Researcher: The target is an Asp23/Gls24 family envelope stress response protein from Actinomycetes.

Target sequence: MLLDDDGAADTVAGIARAVPGVTGLHTGMFGEVATYLPGRSVPGVRITDDRIDVHISVAAGTAVRGTAAAVRAAVGAEFPGTDVDVTVEDVTSPQVPDIDSETDQLEEDR

Starting minibinder: SNIYFKMRDPKRYEKLGLKKEAEKQEKLEEKAEDVLENVKDEEERKALLAEINKEFEELEKILEEAEAAAA

A model of the two together, with the target as the first chain:
Amino acid sequence: MLLDDDGAADTVAGIARAVPGVTGLHTGMFGEVATYLPGRSVPGVRITDDRIDVHISVAAGTAVRGTAAAVRAAVGAEFPGTDVDVTVEDVTSPQVPDIDSETDQLEEDR
Amino acid sequence: SNIYFKMRDPKRYEKLGLKKEAEKQEKLEEKAEDVLENVKDEEERKALLAEINKEFEELEKILEEAEAAAA
């Protein structure tokens, strides 16, 4: 089950960040996905009763469905008996994704 | 605005007897994955994902209303 609320949110965030392909946590468009603690917040993690919501950004070229499934599995393993939802809010460019779309002449080797 | 992929724990649907909705969720996940892997044109990819995200939103509303009614 869940630890205390401020320890659990930090644990979930750490687990999600450790999954290959995850580039960060995302608060949602309006900052609505976060755990608010005394004097700080844990972005991209929301914990209610039996549910954990994790909102992430992933690297361009990442298998998005597989990465989201890995985050759900890793969080679920730490917190058995919870429902774990994962939302990918953004795809970031740690690689050179403009090679894929190649309208830039400098990058047109694709 | 840039939601690329929504994965819901199947247990949320199963607890409420929403089997058809769970199957639709899974197929939308597959469809979104296919678009991300196979549609290289950025504008076309964005338009297709926007259509898929509308269906994710419809399922989300159904799920949230069913959860609220059960609480």

Modeller: All structures and outcomes here are computed predictions; nothing is measured.

Researcher: Is it true that S1→L in the binder would leave binding unaffected?

Modeller: No, predicted binding drops. The binder's S1, in a loop at the start of the chain, has no stable target contact, and leucine only grazes the target's D90. A greasy side chain probably has little to gain beside a carboxylate. The starting design remains the parent.

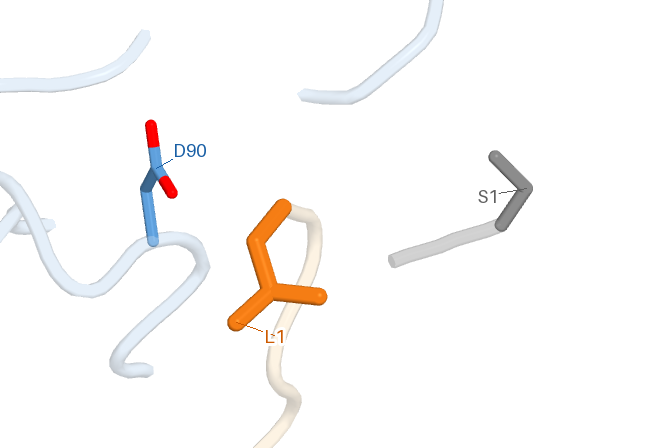
S1→L near the target's D90, with the old binder overlaid on the new pose, the old side chain gray, the new one orange and the target's residue blue. In every panel, a dashed line is a polar contact in that particular model; the text goes by what most predictions agree on, which may be fewer bonds.

Researcher: In which direction does F5→V shift affinity?

Modeller: Downward; affinity is expected to drop. In the binder's strand, F5 rests against the target's V64, R65, A68 and V88. Valine keeps the backbone hydrogen bond to that V88 but loses the packing, probably because it is too short. The binder's M7 also loses touch with the target's A69.

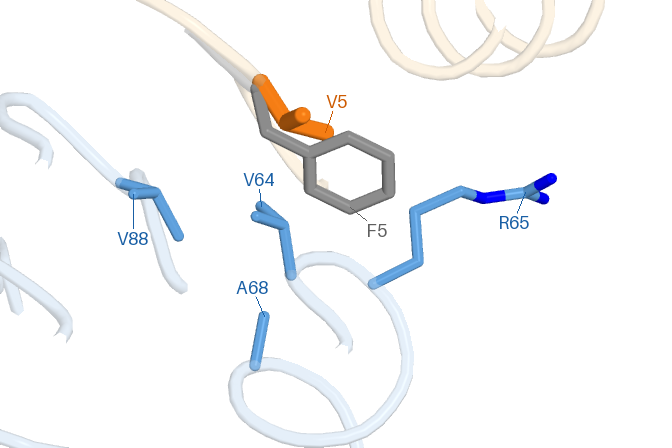
F5→V with the target's V64, R65, A68 and V88.

Researcher: Give a verdict on E26→L: tighter, looser or the same?

Modeller: Looser, by prediction. At this position in the binder's second helix, both residues merely brush the target's R65, so direct contacts explain little. Removing a negative charge near that arginine may cost some longer-range attraction.

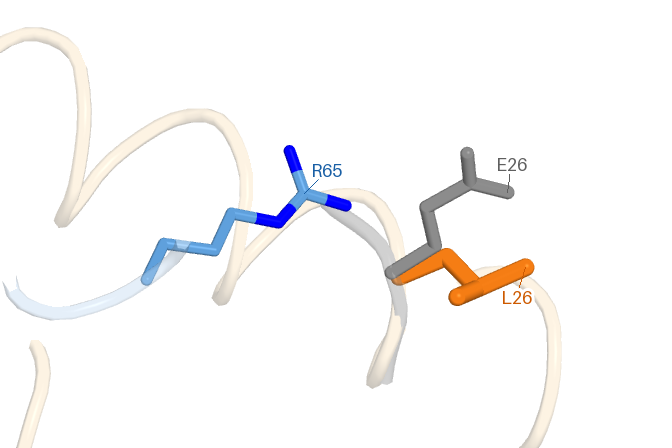
E26→L beside the target's R65.

Researcher: What verdict would you give Y4→R?

Modeller: Unfavourable; modelled binding goes down. The binder's strand residue Y4 skims the target's V88 and E89, and arginine gains a backbone hydrogen bond to that valine. Further along, however, the binder's D9 loses its packing against the target's D83 and V84 and its hydrogen bond to the latter, which may outweigh the gain.

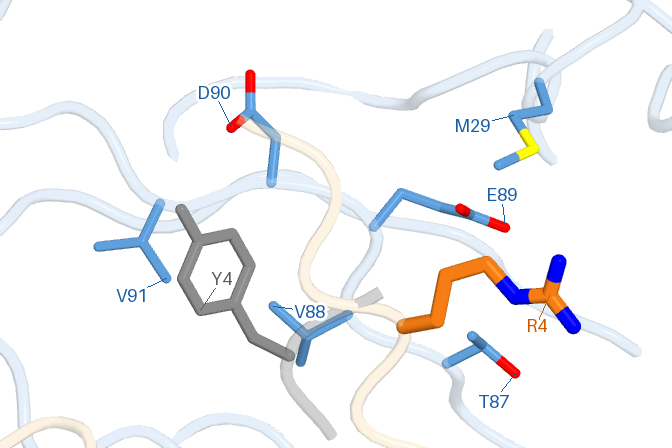
Y4→R with the target's M29 and T87 through V91.

Researcher: True or false: the L36→F variant binds less tightly than the parent.

Modeller: False; predicted binding is roughly equal. In the binder's second helix, L36 leans on the target's V64, and the larger phenylalanine reaches the target's V91 too. Either hydrophobic side chain seems to suit this patch, but the extra contact brings no clear benefit, so leucine stays.

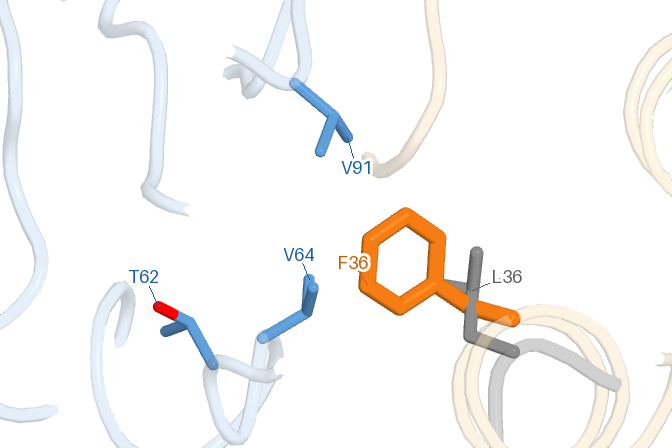
L36→F with the target's T62, V64 and V91.

Researcher: What is the net effect of D9→H?

Modeller: A net loss in computed binding. From the loop after the binder's strand, D9 hydrogen-bonds to the backbone of the target's V84. Histidine removes a like-charge pairing with the target's D83 but gives up that bond, and the binder's R8 loses its salt bridge to the target's D85. Aspartate's fit apparently outweighs the repulsion.

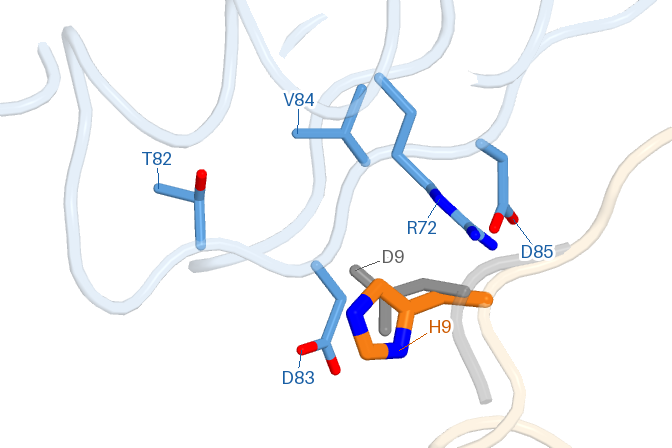
D9→H with the target's R72 and T82 through D85.

Researcher: Is it true that Y4→H/F5→L would leave binding unaffected?

Modeller: No, binding is predicted to rise, and this becomes the parent. Where tyrosine made only glancing contact, the binder's H4 hydrogen-bonds to the target's E89 and pairs backbones with its V88. The binder's L5 keeps its own backbone bond but lacks phenylalanine's packing, while the binder's I3 gains packing with the target's V88 and a backbone bond to its E89. Longer strand pairing may explain the gain, though neither replacement can be credited alone.

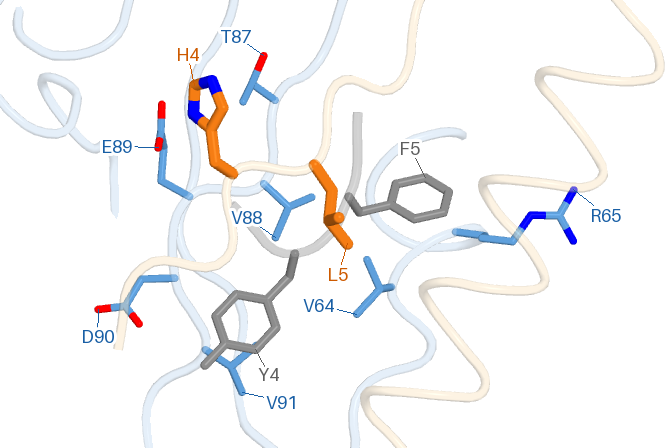
Y4→H/F5→L with the target's V64, R65 and T87 through V91.

Researcher: Predict the direction in which S1→R shifts affinity.

Modeller: Downward; predicted affinity drops. In this parent, the backbone of S1 hydrogen-bonds to the target's D90. Arginine loses that bond and only skirts the target's E89 and D90, forming no salt bridge despite their opposite charge. Serine stays.

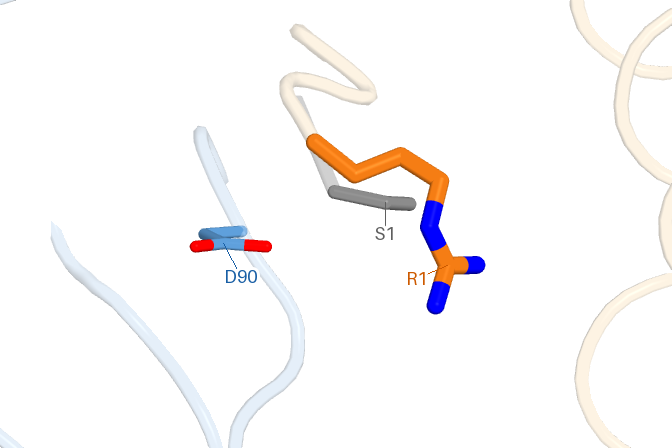
S1→R near the target's D90.

Researcher: Tighter, looser or the same for H4→V/D9→Y?

Modeller: Far looser, as modelled. Valine loses histidine's hydrogen bonds to the target's V88 and E89. Tyrosine still lies against the target's R72, D83 and V84, but without aspartate's hydrogen bonds to its V84 and D85. Both ends of the binder's strand seem to lose anchoring, though this step cannot apportion the damage.

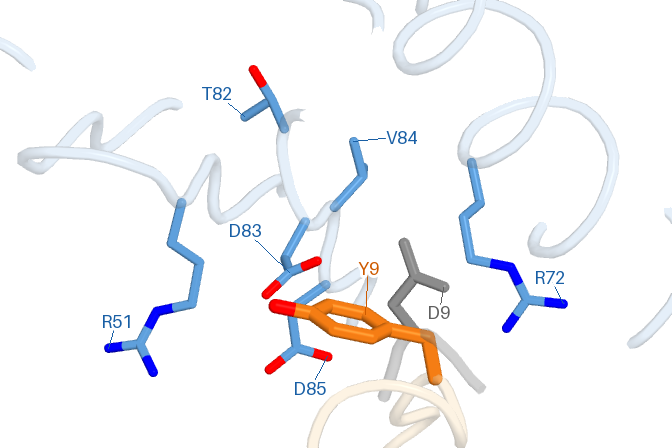
D9→Y with the target's R51, R72 and T82 through D85.

Researcher: What is your verdict on P10→Y?

Modeller: Strongly unfavourable; predicted binding falls steeply. P10, in the binder's first helix, sits against the target's R72, whereas tyrosine finds no lasting contact. The binder's neighbouring D9 also loses its bond to the target's V84. Proline's rigid ring may hold this junction in shape.

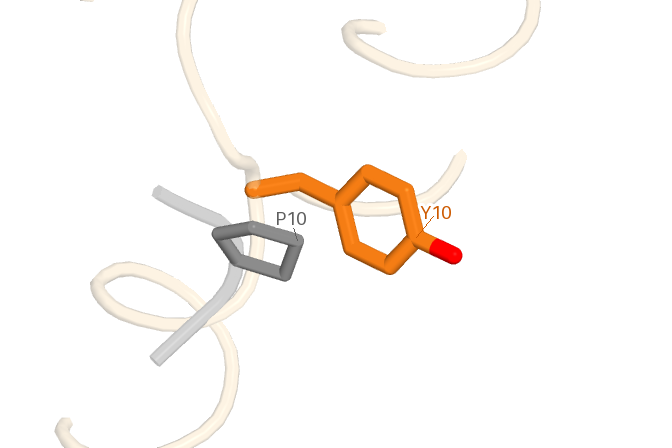
P10→Y, with the old binder overlaid on the new pose and no target residue near enough to draw.

Researcher: True or false: the E30→W variant binds less tightly than the parent.

Modeller: False; it is predicted to bind more tightly and becomes the parent. In the binder's second helix, E30 both touches the target's R65 and forms a salt bridge with it. Tryptophan keeps the contact without the bridge, and the binder's E33 shifts its packing from that arginine to the target's A63. A broad aromatic ring can lie favourably against arginine, which may more than repay the lost charge pair.

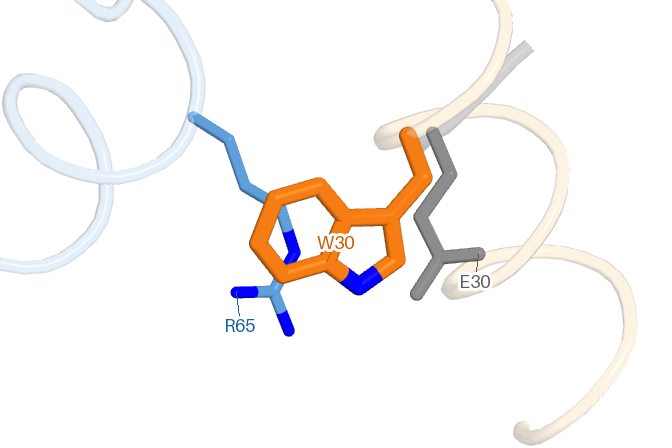
E30→W beside the target's R65.

Researcher: What is the net effect of L5→Y on this parent?

Modeller: A large net loss in predicted binding. Tyrosine keeps leucine's backbone bond and adds packing against the target's V64, R65, A68 and V88, much like the original phenylalanine. Yet the binder's M7 and P10 both lose contacts with the target's R72. The bulkier side chain may tilt the binder away from that arginine; more contact at one position need not improve the whole fit.

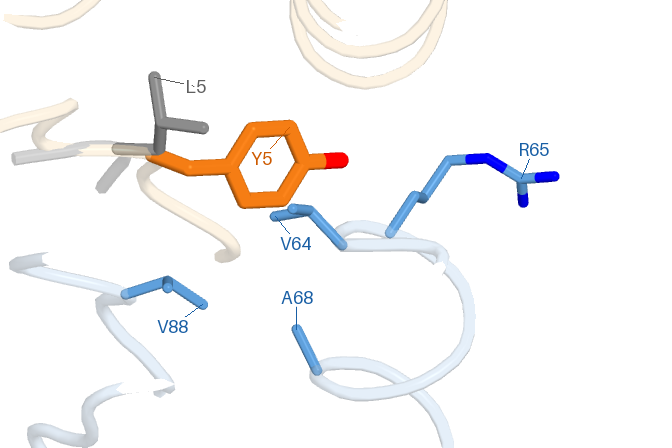
L5→Y with the target's V64, R65, A68 and V88.

Researcher: Is it true that D9→E would leave binding unaffected?

Modeller: No, computed binding drops sharply. Glutamate retains contact with the target's R72 but loses aspartate's packing and hydrogen bonds along the target's D83, V84 and D85. The charge is the same, so the extra methylene probably spoils a closely fitted geometry.

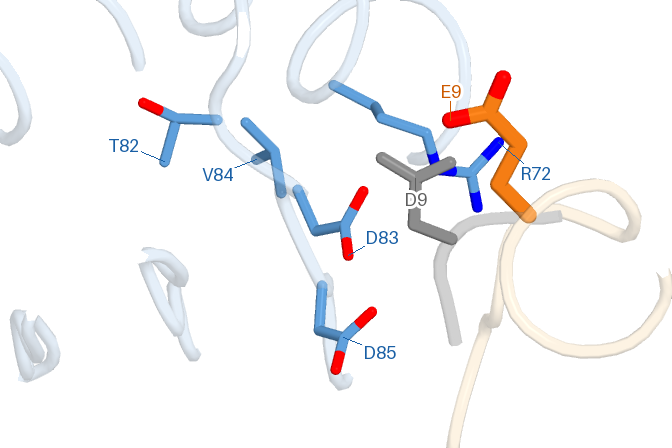
D9→E with the target's R72 and T82 through D85.

Researcher: Which way does I3→R shift affinity?

Modeller: Downward, and by a large predicted margin. Just before the binder's strand, I3 nestles against the target's V88 and D90 and pairs backbones with its E89. Arginine loses these interactions and makes only faint contact. Branched hydrophobic packing seems more useful here than a positive charge near the target's acids.

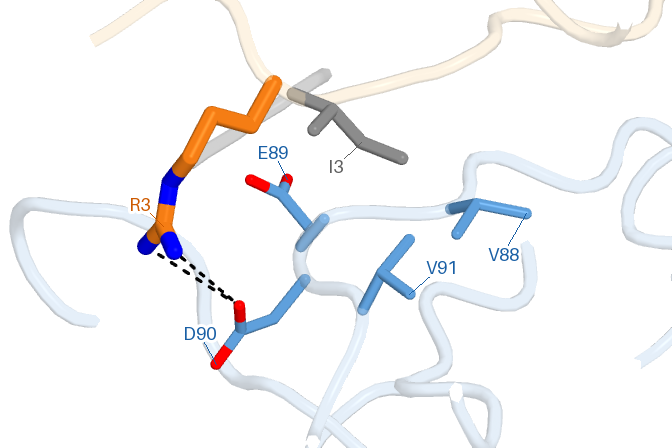
I3→R with the target's V88, E89, D90 and V91.

Researcher: Give a verdict on R8→P: tighter, looser or the same?

Modeller: Tighter, by prediction, and this becomes the parent. The binder's loop residue R8 rests against the target's D85, by now without its original salt bridge. Proline only grazes the target's R72 and D85, and the binder's E29 loses a salt bridge to the target's R65. The contacts do not explain the gain; proline may stiffen the loop in a shape that suits the target.

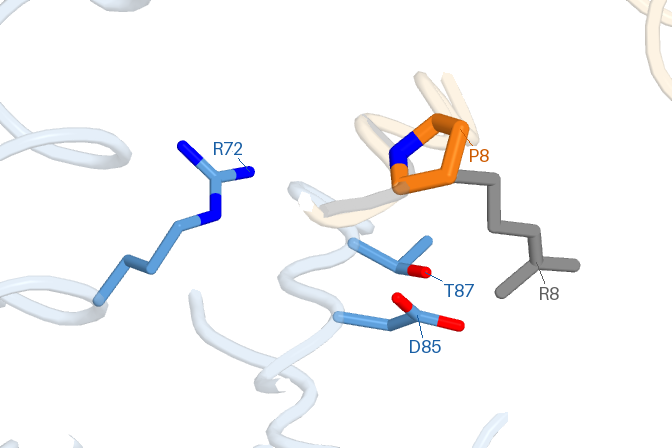
R8→P with the target's R72, D85 and T87.

Researcher: What verdict would you give P8→W/D9→L?

Modeller: Very unfavourable; predicted binding goes far down, so the parent stays. The variant cannot be placed reliably on the target, leaving its contacts unknown. It removes both proline's constraint and the aspartate that bonds to the target's V84, and either could matter.

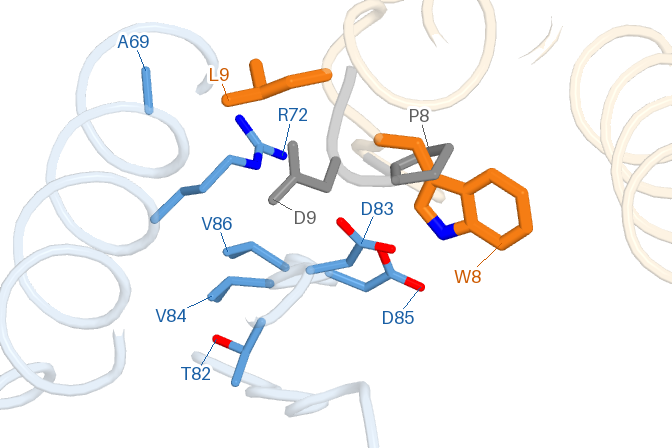
P8→W/D9→L overlaid on the parent's pose, with the target's A69, R72 and T82 through V86.

Researcher: Which design comes out best overall?

Modeller: The one carrying Y4→H/F5→L/R8→P/E30→W. It is predicted to bind far better than the starting design, and its interface is modelled with confidence.

Final sequence: SNIHLKMPDPKRYEKLGLKKEAEKQEKLEWKAEDVLENVKDEEERKALLAEINKEFEELEKILEEAEAAAA

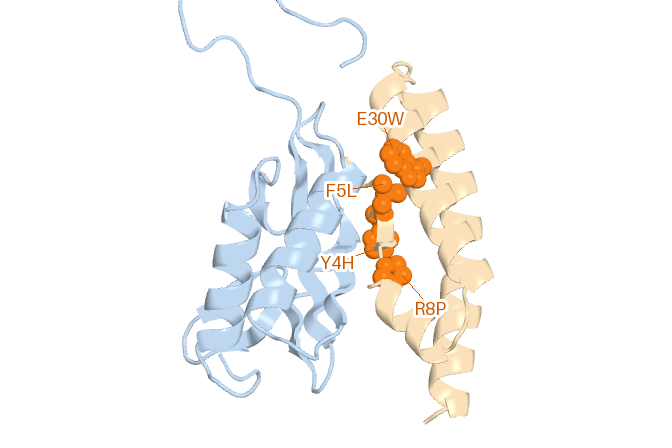
The whole final complex, with the target pale blue, the binder pale orange and the side chains that differ from the start as orange spheres.

Researcher: What does this target want from a binder?

Modeller: The predictions favour backbone pairing with the target's V86, V88 and E89, supplied by the binder's I3, H4, L5 and M7. That stretch does best with a branched hydrophobe at 3 and with hydrogen-bonding histidine at 4 alongside leucine at 5. Next they favour prolines at 8 and 10 flanking a short aspartate at 9, which bonds to the backbone of the target's V84. Around the target's R65 they favour tryptophan at binder position 30, while leucine or phenylalanine at 36 can cover the target's V64. The binder's K11, R12 and K15 add salt bridges to the target's acidic D83 and D85 patch, though no step tests them.

The predictions argue against arginine at binder positions 1, 3 or 4 despite the nearby acids, leucine at 1 or 26, valine or tyrosine at 5, and tyrosine at 10. Most consistently, they disfavour replacing the binder's D9, even with glutamate.